The surface that this nanobody covers on its target, a PqqD family protein from Hoeflea, is made of a strand, a short loop and the helices beside them. It offers exposed backbone along the strand, and a mixture of acidic, aliphatic and aromatic side chains on the helices.

Target sequence: MTLDPQSRFKLSDKATFRSVGDNGVILNTATGQIYSCNSTAEAFLRHMDGHRDLGETADAVCGEFDIEREVLLSDLEELLTYLQSEGVLDHIDAEH

Starting nanobody: EVQLVESGGGLVQAGGSLRLSCVASGITSSSGILAWYRQPPGNERDWVATIGKLASTYADSVKGRFTVSRDNAKNTLYLQMNSLEPEDTATYYCWDKRHSIWGQGTLVTVSS

Predicted starting complex, target first:
Amino acid sequence: MTLDPQSRFKLSDKATFRSVGDNGVILNTATGQIYSCNSTAEAFLRHMDGHRDLGETADAVCGEFDIEREVLLSDLEELLTYLQSEGVLDHIDAEH
Amino acid sequence: EVQLVESGGGLVQAGGSLRLSCVASGITSSSGILAWYRQPPGNERDWVATIGKLASTYADSVKGRFTVSRDNAKNTLYLQMNSLEPEDTATYYCWDKRHSIWGQGTLVTVSS
Repeated sequence: MTLDPQSRFKLSDKATFRSVGDNGVILNTATGQIYSCNSTAEAFLRHMDGHRDLGETADAVCGEFDIEREVLLSDLEELLTYLQSEGVLDHIDAEH
Repeated sequence: EVQLVESGGGLVQAGGSLRLSCVASGITSSSGILAWYRQPPGNERDWVATIGKLASTYADSVKGRFTVSRDNAKNTLYLQMNSLEPEDTATYYCWDKRHSIWGQGTLVTVSS
């Protein structure tokens, strides 16, 4: 895992997130691209409140789903890296 | 060593459906971002759809007609293509982003 678990993330100003049933949808308002997120990703984005870091948010998702924390963190690293490269998610530097 | 093998292409009438498969073999089959691209005759390779473990997205030209999915137990990526149009004629490739590898391609021909 190349992301620091103390990293924080927020939606880009150019993106919106909506829960749709158990799943989620991200819209990039600058490009019109739509990203369909499964229930695990929806839970992560719902718990991503601007205050929790990656590790804390992953713990909240593990509270909802029967998934190993390390498996979840690996899957999230893939998701977050991708969404950041698409311009819909911003990395916030760790507090120091 | 990771390899990707596509199958399921063929000749189909406009309005028809096909399901493409991409079987991955090797150590990395359990994770990563996978994608479908297509190369129409005489043209550049165009992105079609992307799927990760947690999210998927589609090019506008196929949205609502194509569905990407994966079966992790079989290490297989699928592309369900419905309401096919002659403009969908292309060689379809699967792509593993992490390893930067392509499959060999499978030809889809849509006749009018």

Residues are numbered sequentially along each chain, not by an antibody scheme. All structures and effects described here come from computation, and none from experiment.

At the start, the binder's CDR2 makes most of the contacts. Binder residues 54 to 58 run alongside target Q33 to N38, with binder L54 also reaching target T40, D75, L76 and L79. Binder I33 and T50 rest on target Y82, and binder W47, in the framework, lies against target Q33.

Would G32K, in CDR1, hurt how this binder sticks to the target?

Result: Yes, it's predicted to hurt. Binder G32 only grazes target E78, and with lysine there the mutant has no reliable modelled pose. An opposite charge nearby does not guarantee a salt bridge, and there may be little room for a side chain here.

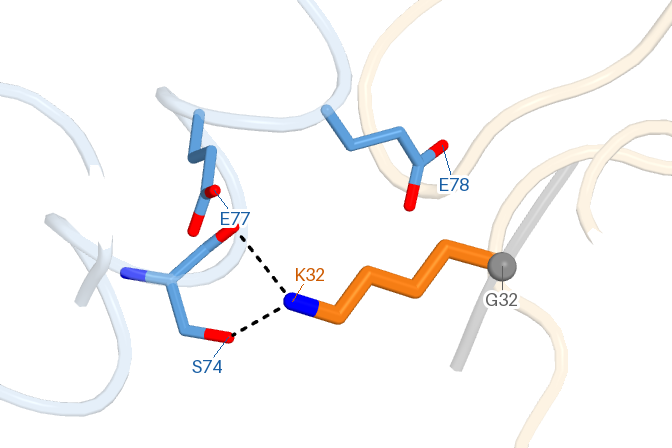
G32K near target S74, E77 and E78, with the old side chain gray, the new one orange and target residues blue, as in all close-ups. Only one of the repeated predictions is pictured each time, with dashes for its possible hydrogen bonds; some don't hold up in repeat predictions, and the text doesn't count them.

How is the thermodynamic favourability of binding affected by S56D, in CDR2?

Result: It is predicted to go down. Binder S56 pairs with target S36 through a backbone hydrogen bond, whereas the mutant cannot be placed with confidence. Aspartate has the same backbone groups, so the cost may lie in bringing a negative charge up to the strand.

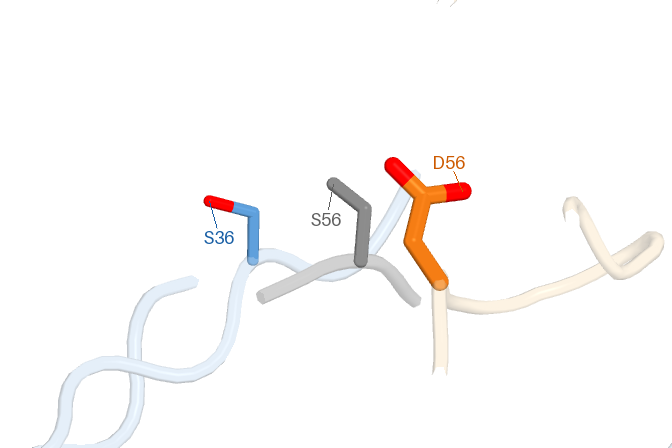
S56D beside target S36.

Say we engineered I33R into the binder's CDR1. Gain, loss, or no real change in binding?

Result: A predicted loss. Isoleucine lies against the ring of target Y82, and with arginine no dependable complex emerges. A long, charged side chain probably suits this hydrophobic contact poorly.

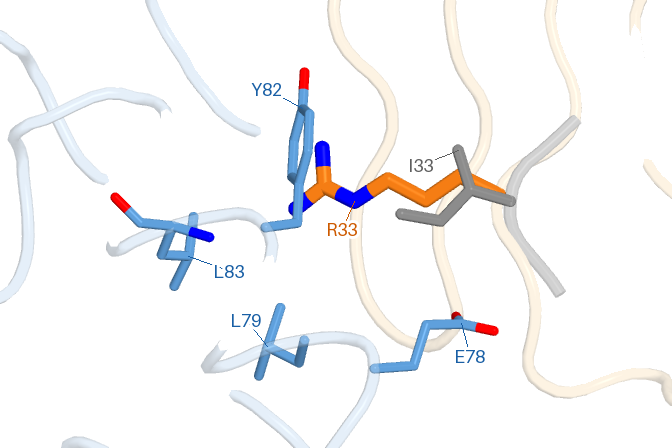
I33R laid onto the earlier design's pose, with target E78, L79, Y82 and L83.

Would T57M, in CDR2, weaken the binder's hold on the target?

Result: Yes, it's expected to. Binder T57 hydrogen-bonds to target Q33 and the backbone of I34, and leans on Y35. The mutant's placement is uncertain. Methionine is longer and has no hydroxyl, and either difference could matter this close to the strand.

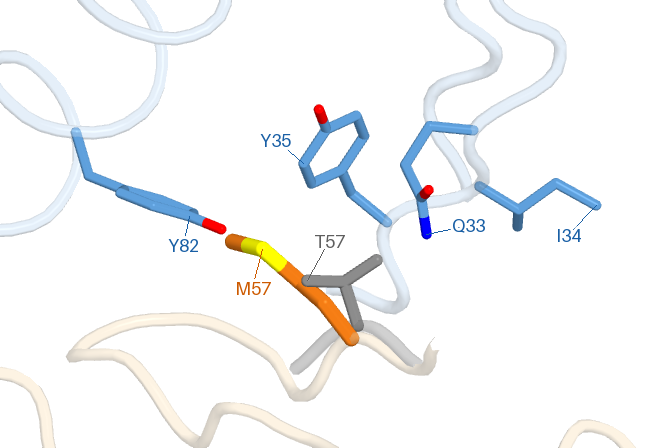
T57M laid onto the earlier design's pose, with target Q33, I34, Y35 and Y82.

What does I33L do to the favourability of binding?

Result: It goes up in the prediction. Leucine keeps the contact with target Y82 and adds one with E78, which binder K53 now touches too. Unlike arginine, it preserves the hydrophobic character, and its different branching seems to fit better than isoleucine's. I33L is carried forward.

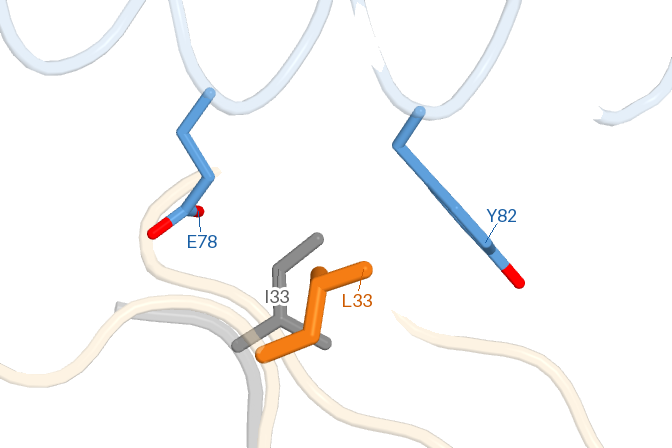
I33L with target E78 and Y82.

Say we put S56T into the best design so far. Gain, loss, or no real change?

Result: No real change is predicted. The backbone bond to target S36 survives the extra methyl group. Next door, binder T57 trades its hydrogen bonds to target Q33 and I34 for one to Y82, with no evident net benefit. Serine stays.

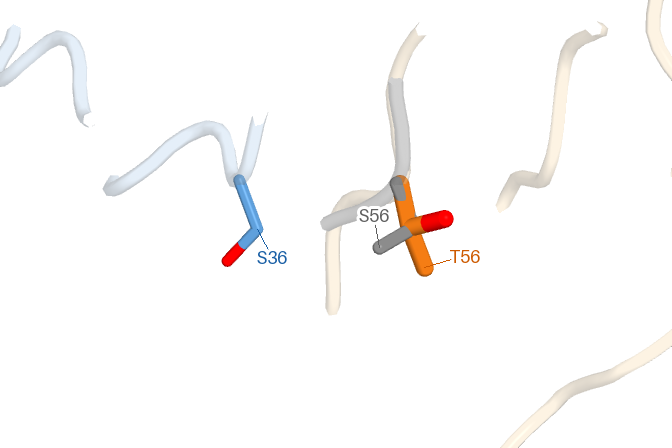
S56T beside target S36.

Would G32R, L54N and T57H together hurt how the binder sticks?

Result: Yes, they're predicted to hurt badly. The mutant has no trustworthy pose, so only the old contacts offer clues. Arginine adds bulk near target E78, asparagine puts a polar group where leucine met target L76 and L79, and histidine replaces a small hydrogen-bonding residue at the strand. The blame cannot be assigned to any one of them.

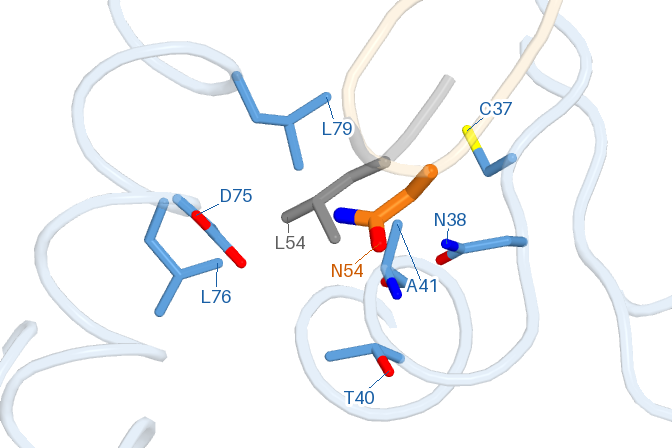
L54N laid onto the earlier design's pose, with target C37, N38, T40, A41, D75, L76 and L79.

How is the favourability of binding affected by G52I, in CDR2?

Result: It is predicted to rise sharply. Glycine scarcely reaches target E78, while isoleucine settles against E78, L79 and Y82. Binder L33 and K53 give up their packing against target E78, and K53 loses a salt bridge to target D75. Filling a vacant space on the helix with a hydrophobic side chain apparently outweighs those losses. G52I joins I33L in the best design so far.

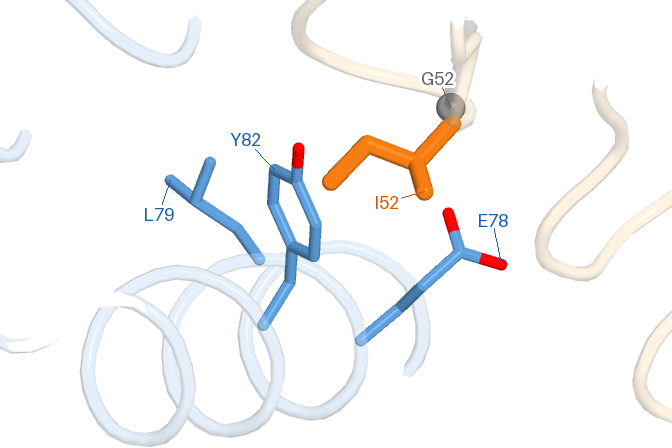
G52I with target E78, L79 and Y82.

Suppose we add S31R, in CDR1. Gain, loss, or no real change?

Result: No real change in computed binding. Serine only brushes target E78, whereas arginine forms a salt bridge with target D75, and binder K53 regains its own. Exposed charge pairs often repay little more than the cost of shedding water, which may be the case here. The mutation is not kept.

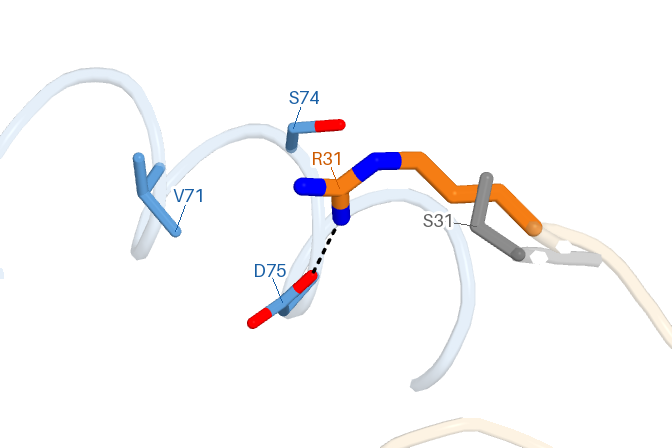
S31R with target V71, S74 and D75.

Would combining G32H, I52G and R98K hurt binding?

Result: Yes, a large drop is predicted. Returning binder position 52 to glycine removes its packing against target E78, L79 and Y82. Binder H32 makes a backbone hydrogen bond to target E78 and binder L33 touches that residue again, while position 98 in CDR3 has no lasting contact either way. Given the effect of G52I alone, its reversal probably explains much of the drop, though the other mutations may contribute.

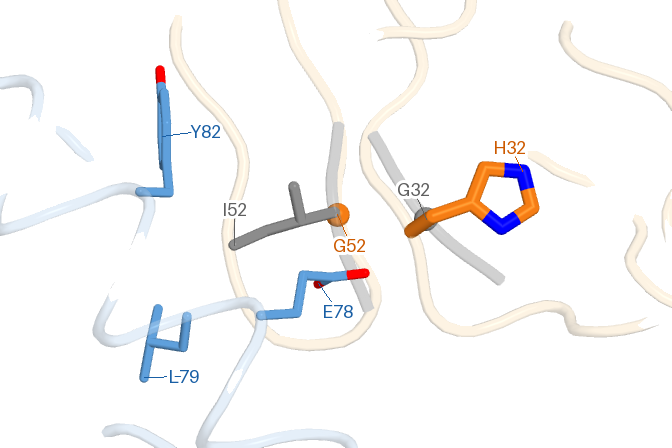
I52G and G32H with target E78, L79 and Y82.

How does the favourability of binding respond to L54H, in CDR2?

Result: It is predicted to fall. Histidine keeps the backbone bond to target N38 and adds hydrogen bonds to N38 and D75, but loses leucine's contacts with target L76 and L79. Binder A55 also leaves target C37, while binder K53 gains a salt bridge to target D75. The new polar contacts seem a poor exchange for hydrophobic packing.

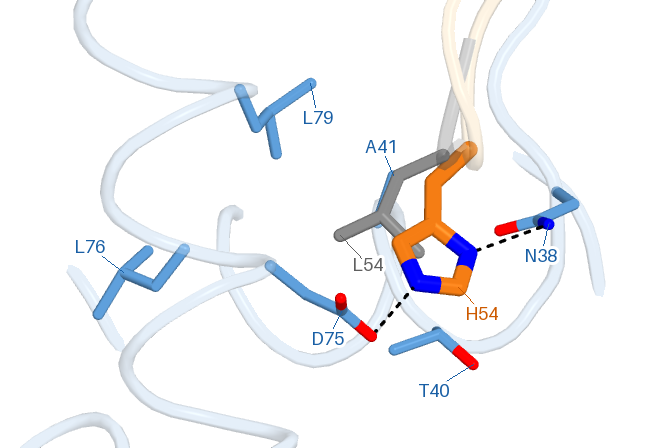
L54H with target N38, T40, A41, D75, L76 and L79.

Say we engineered L54Q instead. Gain, loss, or no real change?

Result: A large predicted loss. Glutamine holds the backbone bond to target N38, still touches L79 and bonds to the backbone of D75, but no longer meets T40 or L76. Binder K53 swaps a backbone hydrogen bond to target E78 for a salt bridge to D75. Together with the histidine and asparagine mutants, this suggests that the site prefers a nonpolar side chain.

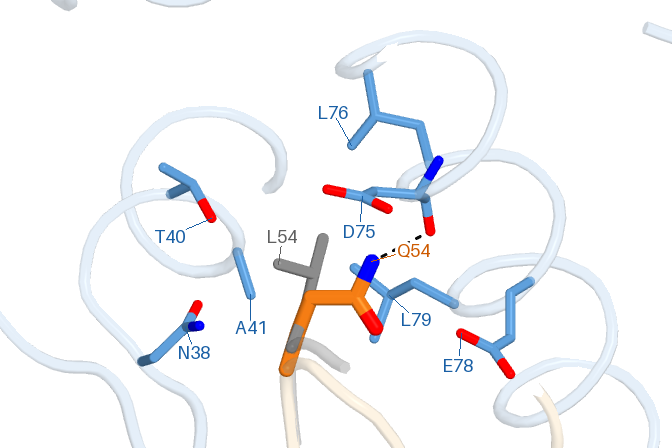
L54Q with target N38, T40, A41, D75, L76, E78 and L79.

Would G32R, L33V and K53N together loosen the binder's grip?

Result: Yes, severely, according to the prediction. No convincing pose is found. Arginine may crowd target E78, the shorter valine may reach target Y82 less well, and asparagine removes a positive charge beside target D75. This mutant cannot separate those possibilities.

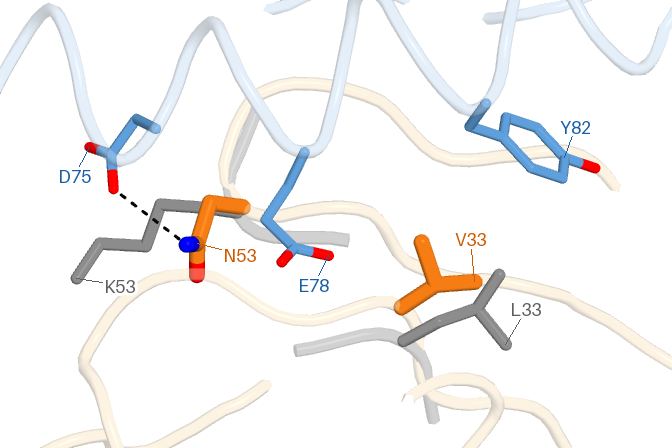
K53N and L33V with target D75, E78 and Y82.

How is the thermodynamic favourability of binding affected by S56Y?

Result: It is essentially unaffected in the model. Tyrosine maintains the backbone bond and also lies against target S36. With serine, threonine and tyrosine faring alike, this position appears to work through its backbone, and aspartate's trouble is unlikely to be size. Serine is retained.

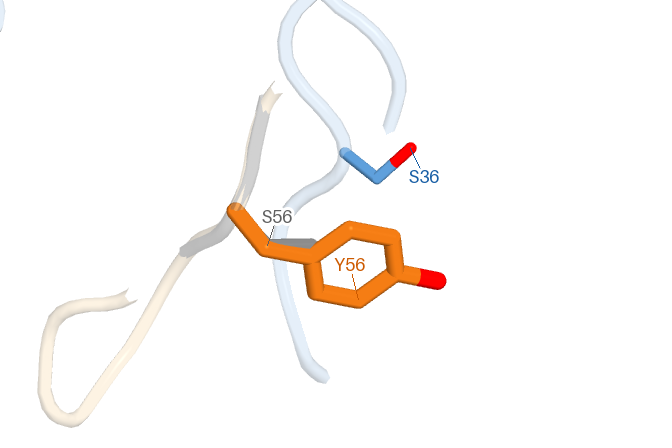
S56Y beside target S36.

Suppose the binder carries G32I. Gain, loss, or no real change?

Result: A heavy loss is predicted. Isoleucine makes only glancing contact with target E78, just as glycine does, so the contacts don't explain it. Every mutant that replaces binder G32 has fared worse, hinting that CDR1 needs glycine's small size or backbone freedom.

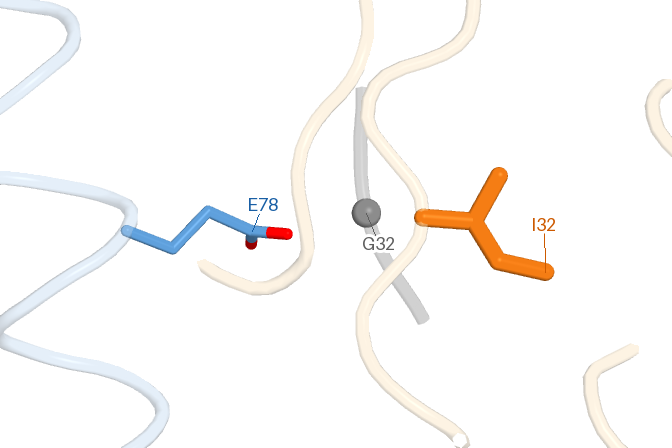
G32I near target E78.

Would T57S, Y58H and H99Y together hurt how the binder sticks?

Result: No, they're predicted to help, actually. Binder S57 stays against target Y35 and hydrogen-bonds to Y82, in place of threonine's bonds to target Q33 and I34. Binder H58 keeps the backbone bond to target Q33, and position 99 in CDR3 makes no consistent contact before or after. Elsewhere, binder K53 gains a salt bridge to target D75, and binder L54 loses touch with target L76. No single mutation can take the credit, and all three are carried forward.

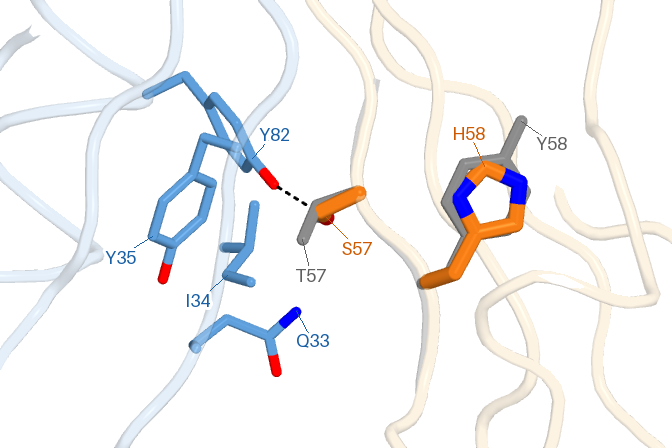
T57S and Y58H with target Q33, I34, Y35 and Y82.

What happens to the favourability of binding with K53D, in CDR2?

Result: It is predicted to drop steeply. Lysine forms a salt bridge with target D75 and backbone hydrogen bonds to N38 and E78. Aspartate keeps only the bond to target E78 and sets a negative charge close to both acidic residues, making repulsion a likely cause.

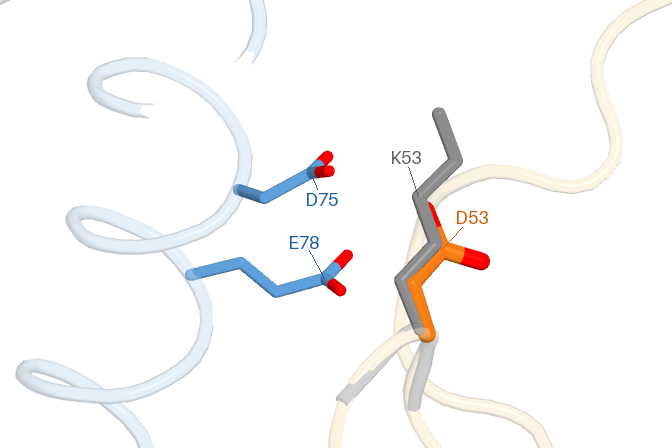
K53D with target D75 and E78.

Say we engineered A55I into CDR2. Gain, loss, or no real change?

Result: A predicted loss. Alanine touches target C37, and isoleucine reaches Y35, L79 and Y82 as well. The added contacts do not account for a decline, but the branched side chain may be too large for the space between strand and helix.

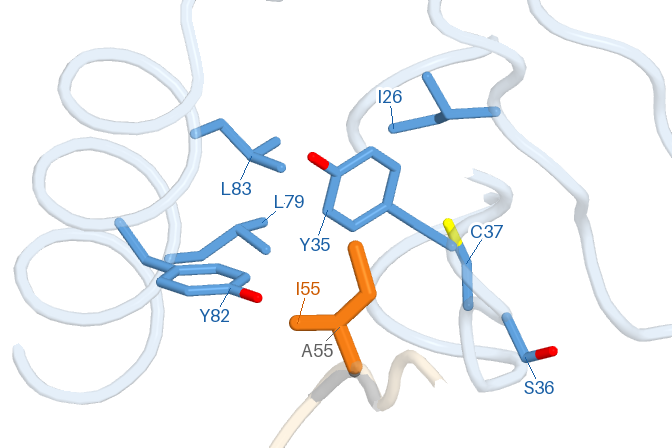
A55I with target I26, Y35, S36, C37, L79, Y82 and L83.

Would I52D hurt how the binder sticks to the target?

Result: Yes, it's predicted to hurt a great deal. Aspartate still touches target Y82 but gives up the packing against E78 and L79, and brings a like charge near E78. Binder G32 and K53 both lose their backbone hydrogen bonds to that glutamate. Lost packing and repulsion probably act together.

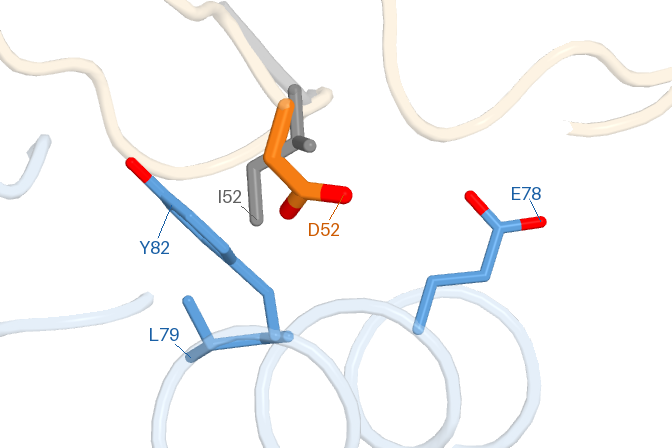
I52D with target E78, L79 and Y82.

The best design overall carries I33L, G52I, T57S, Y58H and H99Y. Its interface is modelled with confidence, and it is predicted to bind far better than the starting nanobody.

Final sequence: EVQLVESGGGLVQAGGSLRLSCVASGITSSSGLLAWYRQPPGNERDWVATIIKLASSHADSVKGRFTVSRDNAKNTLYLQMNSLEPEDTATYYCWDKRYSIWGQGTLVTVSS

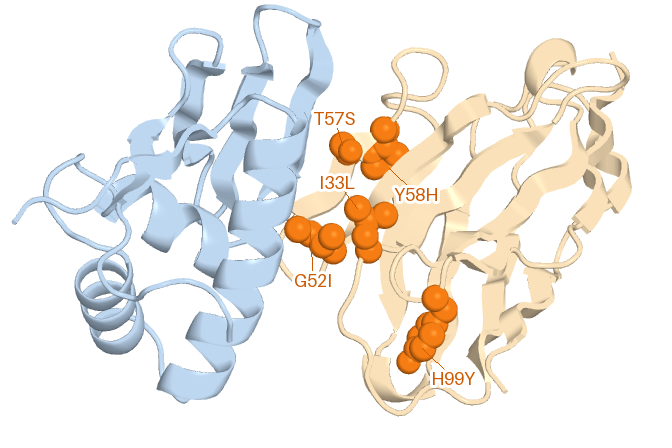
The whole final complex, with the target pale blue, the binder pale orange and the side chains that differ from the start as orange spheres.

Against this target, the predictions favor an interface carried by CDR2, with hydrophobic side chains facing the helix around target L79 and Y82. Isoleucine at binder position 52 gives the clearest benefit, leucine at 54 beats the polar replacements tried, and leucine at 33 supports them from CDR1. Beside this patch, lysine at binder position 53 complements the acidic target residues D75 and E78.

Along the target's strand and loop, the predictions favor backbone hydrogen bonds from binder positions 54, 56 and 58. Position 56 tolerates neutral side chains of quite different sizes, while 57 appears to suit a small one with a hydroxyl, although serine's benefit is seen only together with Y58H and H99Y. Binder positions 32 and 55 fare best as glycine and alanine. The changes to avoid in the binder are added bulk at those two positions, aspartate at 52, 53 or 56, arginine at 33, methionine at 57, and polar contacts bought at the expense of leucine's packing at 54.